# Shaping a minibinder against a cold-shock protein

The starting design is a helical minibinder of 77 residues, and it has no reliably predicted position on its target, a cold-shock protein from Sphingomonadaceae. All structures and binding effects described here are computed, not measured.

Target sequence: MQTGIVQFLSLAKGYGFLRPEDGGGDNFVHISSAHAVGLETLALGDRFTYDIQIARNGKASAVNLVKLA

Starting design: GGVEEDLSFIMFFAFRALRAREPEGPPELLRLFEETFDEVERYIRRTGKRFRSDEEIKEWAEMIARITMERYRRMLQ

A model of the two together, with the target as the first chain:
């Protein structure tokens, strides 16, 4: 589980990147991950906890988003 | 599958490559990144180009990061 802030967002393309607060590389997030937890959209500066799901080619994506205050 | 999957992988690796060059990523750099990616996306969609390997995807992703950095440096001059 990671905590991060939306640092890059392209709503037109449906994805963005979270900058983890603990360091390491930015984590890819698709807008569908927001929809899956009942959020209509994402915004720059939004702060989340999230898990990392790794695809077969090593692409790591943020899932199970929980928005923080 | 398909072109959407290729583009998603290119975006993932291109952004990683960009952050390796410029970890802070000020707004102007990120705007240039999106513009550069858009140009490549339009080319891929217009030509129907498909990617045959992860290596080819990473090569194109690296190209996007390099072009973005070149444009950014010129903007600062």
């Amino acid at each position: 589980m990671q905590t991060g802030i939306v640092q890059f967002l392209s709503l037109a393309k449906g994805y963005g990147f979270l900058r983890p607060e603990d360091g390491g590389g930015d984590n890819f997030v698709h807008i569908s991950s927001a929809h899956a937890v009942g959020l209509e959209t994402l915004a720059l500066g939004d702060r989340f906890t999230y898990d990392i799901q790794i695809a077969r080619n090593g692409k790591a994506s943020a899932v199970n988003l929980v928005k923080l205050a | 599958g398909g072109v959407e999957e290729d583009l998603s992988f290119i975006m993932f690796f291109a952004f990683r490559a960009l952050r390796a060059r410029e970890p802070e990523g000020p707004p102007e750099l990120l705007r240039l990144f999106e513009e550069t990616f858009d140009e490549v996306e339009r080319y891929i969609r217009r030509t129907g180009k498909r990617f045959r390997s992860d290596e080819e995807i990473k090569e194109w992703a690296e190209m996007i990061a390099r072009i973005t950095m070149e444009r950014y440096r010129r903007m600062l001059q």

Each design is made from, and compared with, the current lead, which at first is the starting design.

## Design 1: S8A

The binder bearing S8A is predicted to stick to the target about as well as the current lead. The replacement removes a hydroxyl from helix 1, but neither version docks convincingly. S8 stays.

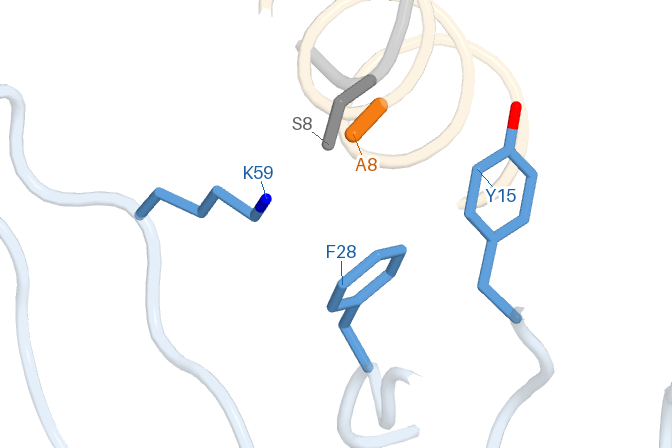
S8A is shown with the old side chain in gray, the new one in orange, and target Y15, F28 and K59 in blue. Throughout, dashed lines are the polar contacts of just the one model drawn; the discussion ignores those that don't recur across predictions.

## Design 2: F37W

Our model suggests that F37W hinders recognition of the target. With a larger ring on helix 2 the binder still finds no definite position, so contacts cannot explain the decline. F37 stays.

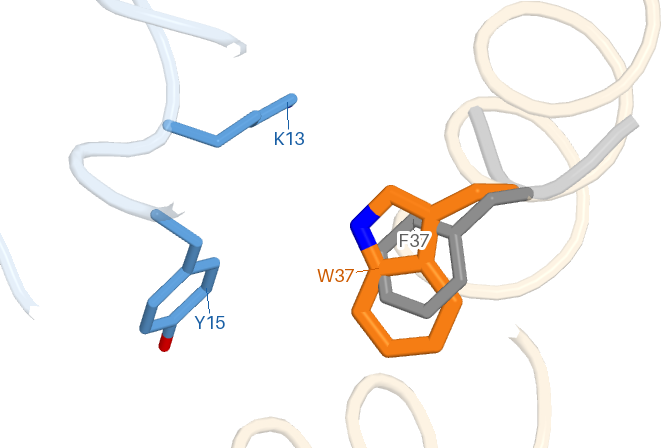
F37W is shown with target K13 and Y15.

## Design 3: L30M, E34K and E41M

L30M, E34K and E41M, when placed in the current lead, shift predicted binding unfavorably. Helix 2 loses two acids and gains a base, but docking remains uncertain and no single cause can be identified. All three are dropped.

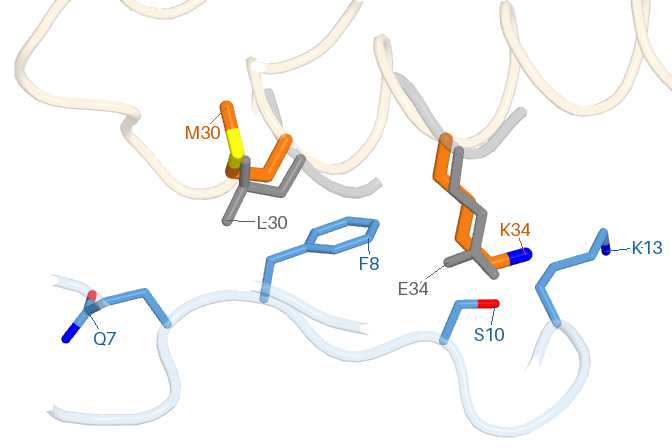
E34K and L30M are shown with target Q7, F8, S10 and K13.

## Design 4: F9D and E41D

The F9D, E41D mutant is expected to bind far more avidly than the current lead. A well-defined complex now appears. On helix 1, D9 hydrogen-bonds to target N57 and forms a salt bridge with target K59, neither of which a phenylalanine side chain could do. On helix 2, D41 rests against target K13.

Pairing acids with the target's lysines plausibly orients the binder, although neither replacement is tested alone. This design becomes the lead.

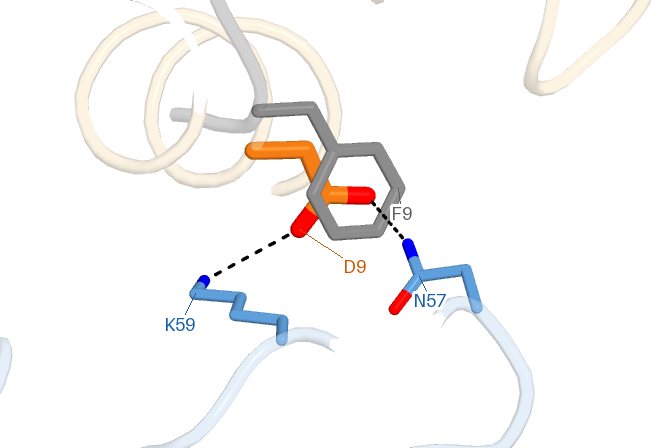
F9D is shown with target N57 and K59.

## Design 5: R52E

The R52E change is roughly neutral for modelled binding. This loop position makes no lasting target contact with either charge, which probably explains the indifference. R52 stays.

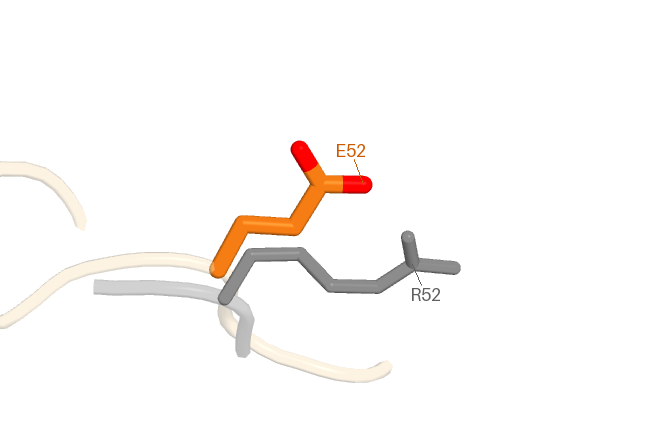
R52E is shown, with no target residue close enough to draw.

## Design 6: R16M and E34I

Set against the current lead, the R16M, E34I variant is predicted to bind more weakly. On helix 2, I34 still leans on target F8 but cannot make the hydrogen bond that E34 makes to target S10. On helix 1, position 16 merely goes from grazing target G58 to grazing target D26.

Elsewhere, binder F15 leaves target F8, and binder P23 and E24 lose their polar links to target R19, suggesting a wider disturbance. Neither replacement is kept.

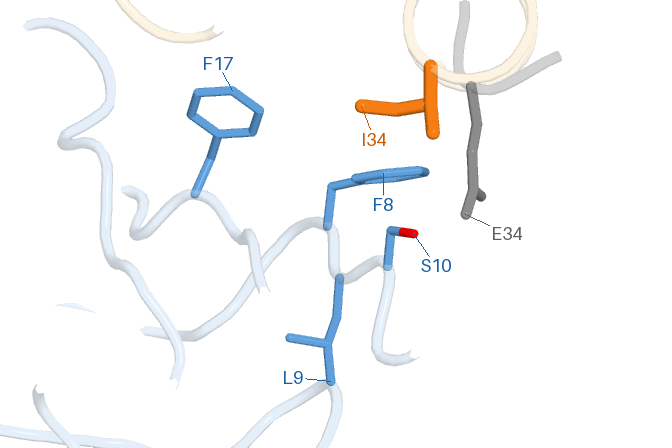
E34I is shown with target F8, L9, S10 and F17.

## Design 7: R50E

The binder bearing R50E is computed to hold the target about as well as the current lead. Neither side chain engages the target steadily from this loop, so the charge reversal seems to matter little. R50 stays.

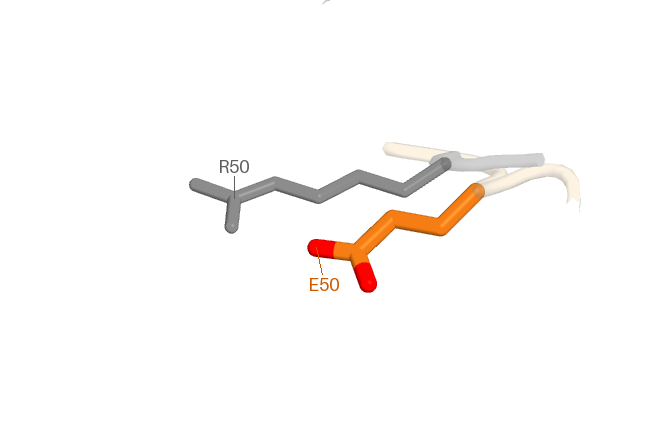
R50E is shown, with no target residue in drawing range.

## Design 8: E34D and D54E

Our model suggests that E34D with D54E impairs recognition of the target. D34 keeps the contacts with target F8 and S10 and adds a salt bridge to target K13. However, E54 on helix 3 only brushes target N57, where D54 packs, and binder S8 and F37 each lose a contact with target Y15.

A new salt bridge apparently need not outweigh losses elsewhere. The lead is unchanged.

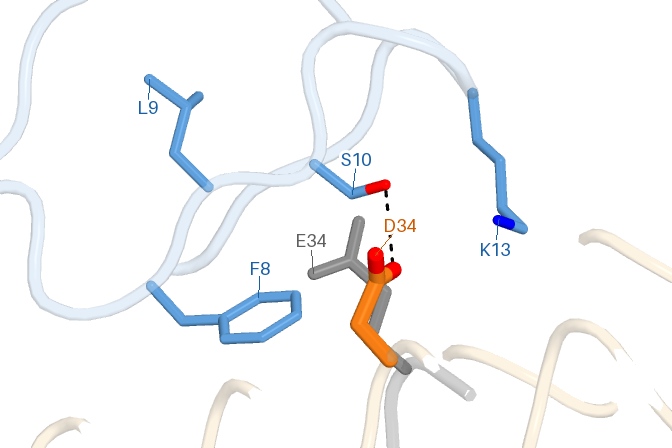
E34D is shown with target F8, L9, S10 and K13.

## Design 9: I67K

I67K, when placed in the current lead, leaves predicted binding about where it was. This helix 3 position has no steady partner on the target, whether hydrophobic or charged. I67 stays.

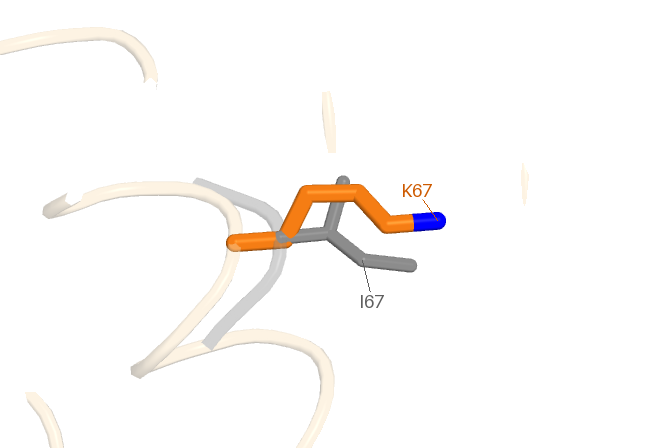
I67K is shown, with no target residue near enough to appear.

## Design 10: S8D and R19Q

The S8D, R19Q mutant is expected to bind less avidly than the current lead. On helix 1, the small S8 fits against target Y15, makes a backbone hydrogen bond with it, and also hydrogen-bonds to target K59. D8 only skims target F28, H30 and K59.

Further along, binder R19 hydrogen-bonds to target Q7 and forms a salt bridge with target D26, whereas neutral Q19 simply rests on that aspartate. Binder F15, P23 and E24 lose the same contacts as in design 6. Either replacement could be responsible, and both are dropped.

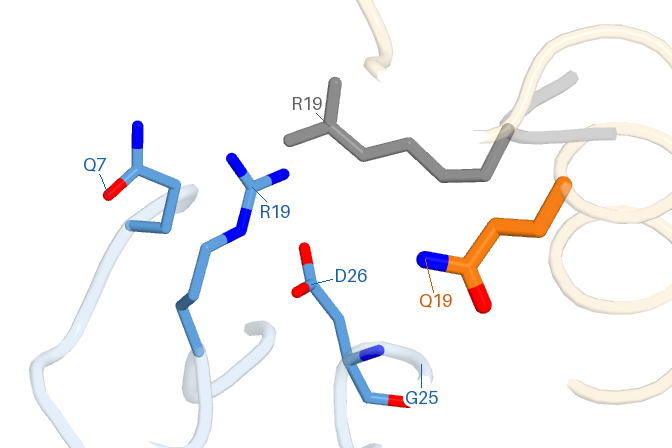
Binder R19Q is shown with target Q7, R19, G25 and D26.

## Design 11: F12Y

The F12Y change helps predicted binding. On helix 1, F12 lies against target F28, K59 and A60. Tyrosine keeps these contacts, reaches target F17, and hydrogen-bonds to the backbone of target A60. Binder S8 also gains contact with target F28.

These gains appear to outweigh lost links from binder S8 and F37 to target Y15, and from binder E24 to target R19. Y12 enters the lead.

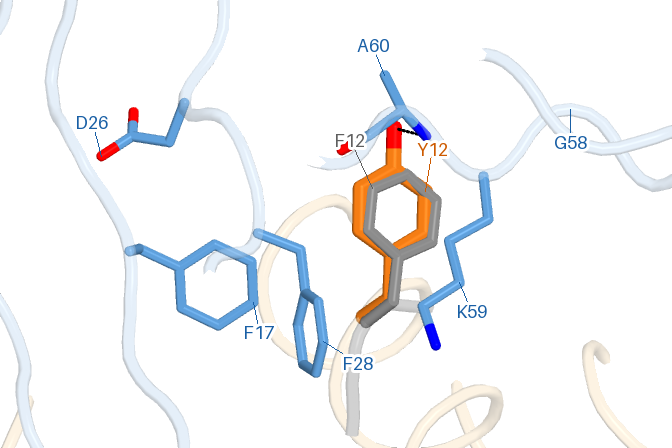
F12Y is shown with target F17, F28, K59 and A60.

## Design 12: V3L

Compared with the current lead, the V3L variant is predicted to bind more tightly. The contacts do not explain this: neither residue touches the target steadily, and binder D41 loses its packing against target K13. Leucine favors helices more than valine does, so it may steady the start of helix 1. L3 is carried forward.

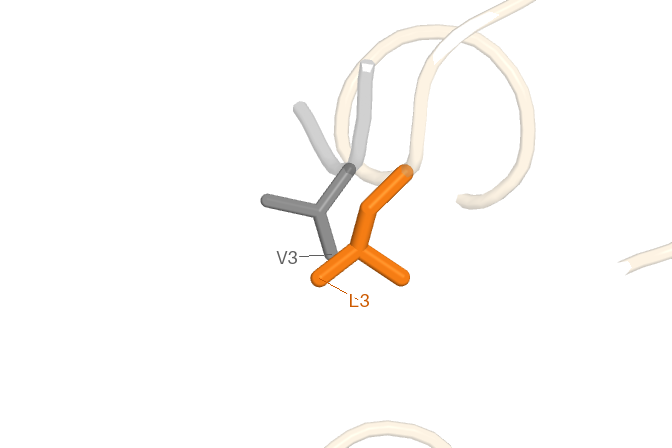
V3L is shown, with no target residue close enough to draw.

## Design 13: F13Y

The binder bearing F13Y is predicted to stick far less well than the current lead. On helix 1, F13 sits against target N57, which Y13 hardly reaches. Binder D9 loses its hydrogen bond to that asparagine, while binder S8 and Y12 leave target F28 and F17, respectively.

The added hydroxyl seems to unsettle its neighbors, at a cost that a new salt bridge from binder D41 to target K13 does not repay. F13 stays.

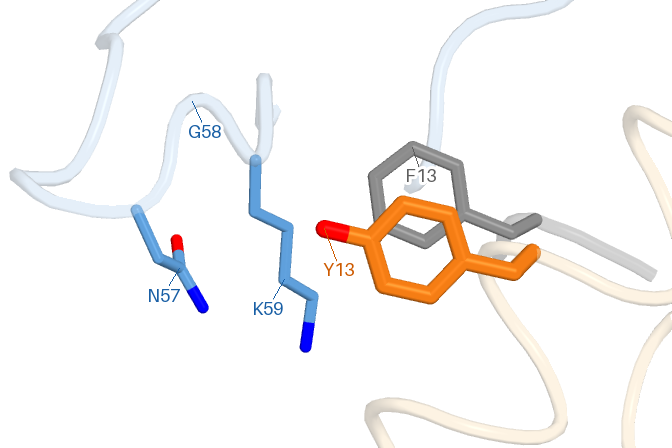
F13Y is shown with target N57, G58 and K59.

## Design 14: Y12S, F15I and R19W

Our model suggests that Y12S, F15I and R19W together severely hinder recognition. The binder no longer docks reliably. Helix 1 gives up the Y12 ring, the F15 ring that covers target F8, F17 and D26, and the arginine that pairs with target D26. Losing so much packing and charge pairing is a likely cause, though the individual shares are unknown. None is kept.

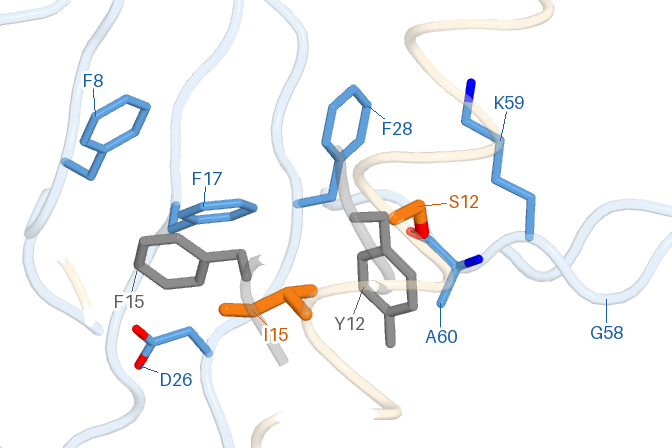
Y12S and F15I are shown with target F8, F17, D26 and F28.

## Design 15: D38N

The D38N change is about neutral for computed binding. On helix 2, D38 forms a salt bridge with target K13, which uncharged N38 only grazes. Binder D41 takes over the bridge, perhaps compensating. The lead is unchanged.

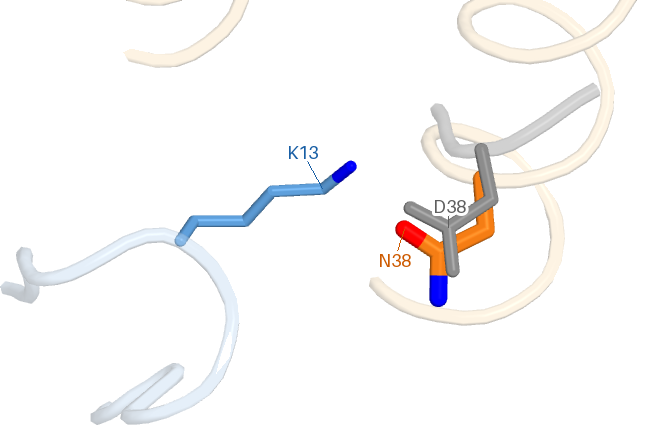
D38N is shown with target K13.

## Design 16: L30E and E34Y

Against the current lead, the L30E, E34Y variant is predicted to bind far more weakly. In the lead, L30 and E34 both press on target F8, and E34 hydrogen-bonds to target S10. The variant has no dependable placement. A charge beside the target's ring, extra bulk at position 34, or both may be responsible. Both are dropped.

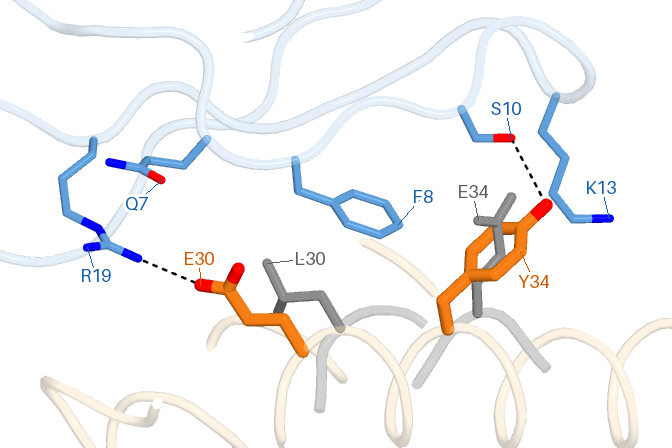
E34Y and L30E are shown with target Q7, F8, S10, K13 and R19.

## Design 17: Y12F

Y12F, when placed in the current lead, shifts predicted binding sharply for the worse. F12 keeps its packing with target F28, K59 and A60, but loses target F17 and the hydrogen bond to A60. Binder S8, R16 and R19 also lose packing contacts.

New links from binder S8 to target Y15 and from binder D41 to target K13 apparently cannot compensate. The lead is unchanged.

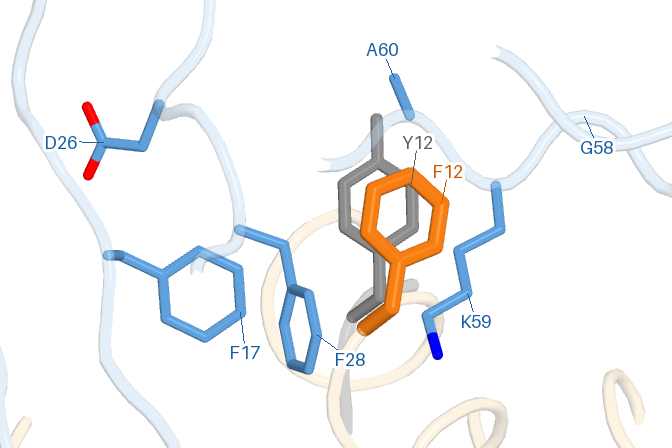
Y12F is shown with target F17, F28, K59 and A60.

## Design 18: Y12F, A17R and D38N

The Y12F, A17R, D38N mutant is expected to bind more avidly than the current lead. F12 again lacks the hydrogen bond, but this time it keeps target F17 and gives up target F28. N38 loses the salt bridge to target K13, and position 17 on helix 1 makes no lasting contact before or after. Binder F13, E34 and F37 gain packing with target G58, S10 and Y15, respectively.

Alone, Y12F is predicted to be very harmful and D38N about neutral. This suggests that A17R, by itself or with D38N, indirectly changes how the binder sits, although it is never tested separately. All three are carried forward.

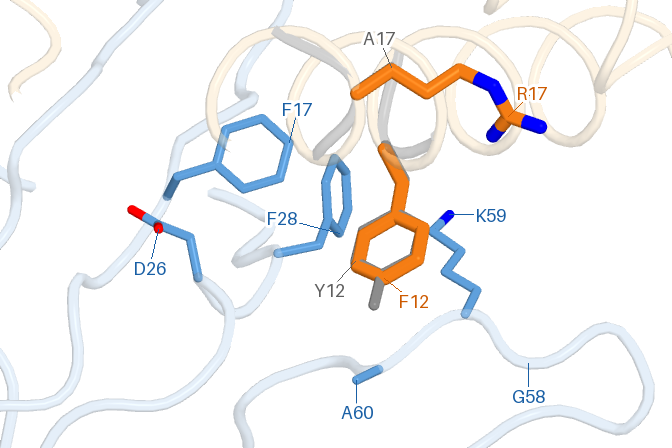
Y12F and A17R are shown with target F17, F28, G58, K59 and A60.

## The final design

Design 18 is the best overall, with a confidently modelled interface and far better predicted binding than the start. It carries V3L, F9D, A17R, D38N and E41D, with position 12 back at phenylalanine.

Final sequence: GGLEEDLSDIMFFAFRRLRAREPEGPPELLRLFEETFNEVDRYIRRTGKRFRSDEEIKEWAEMIARITMERYRRMLQ

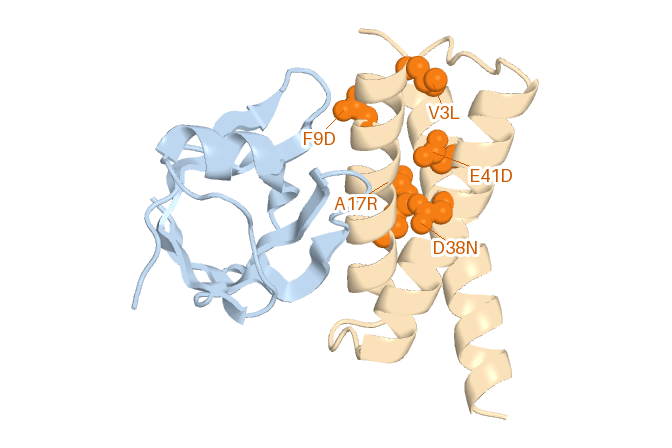
The final complex is shown with the target in pale blue, the binder in pale orange, and side chains that differ from the start as orange spheres.

## What this target wants from a binder

The predictions favor a hydrophobic face laid across the aromatic residues of the target's strands. Binder M11, F12 and F15 on helix 1, with L30, F33 and F37 on helix 2, cover target F8, Y15 and F17. Position 12 appears to need a ring that reaches target F17, whether tyrosine or, in a suitable setting, phenylalanine. Position 13 favors phenylalanine over tyrosine beside target N57.

Around this face, the predictions favor matched polar groups. On the binder these are a small residue at 8 and aspartate at 9 near target K59, arginines at 16 and 19 near target D26, glutamate at 34 for target S10, and an acid at 38 or 41 for target K13.

They disfavor stripping the rings from helix 1. Designs that replace E34 or put an acid at 8 or 30 also fare worse, although these replacements are only seen in combinations. Away from the interface, charge changes at 50, 52 and 67 make little predicted difference, while leucine at 3 improves predicted binding without a steady contact of its own.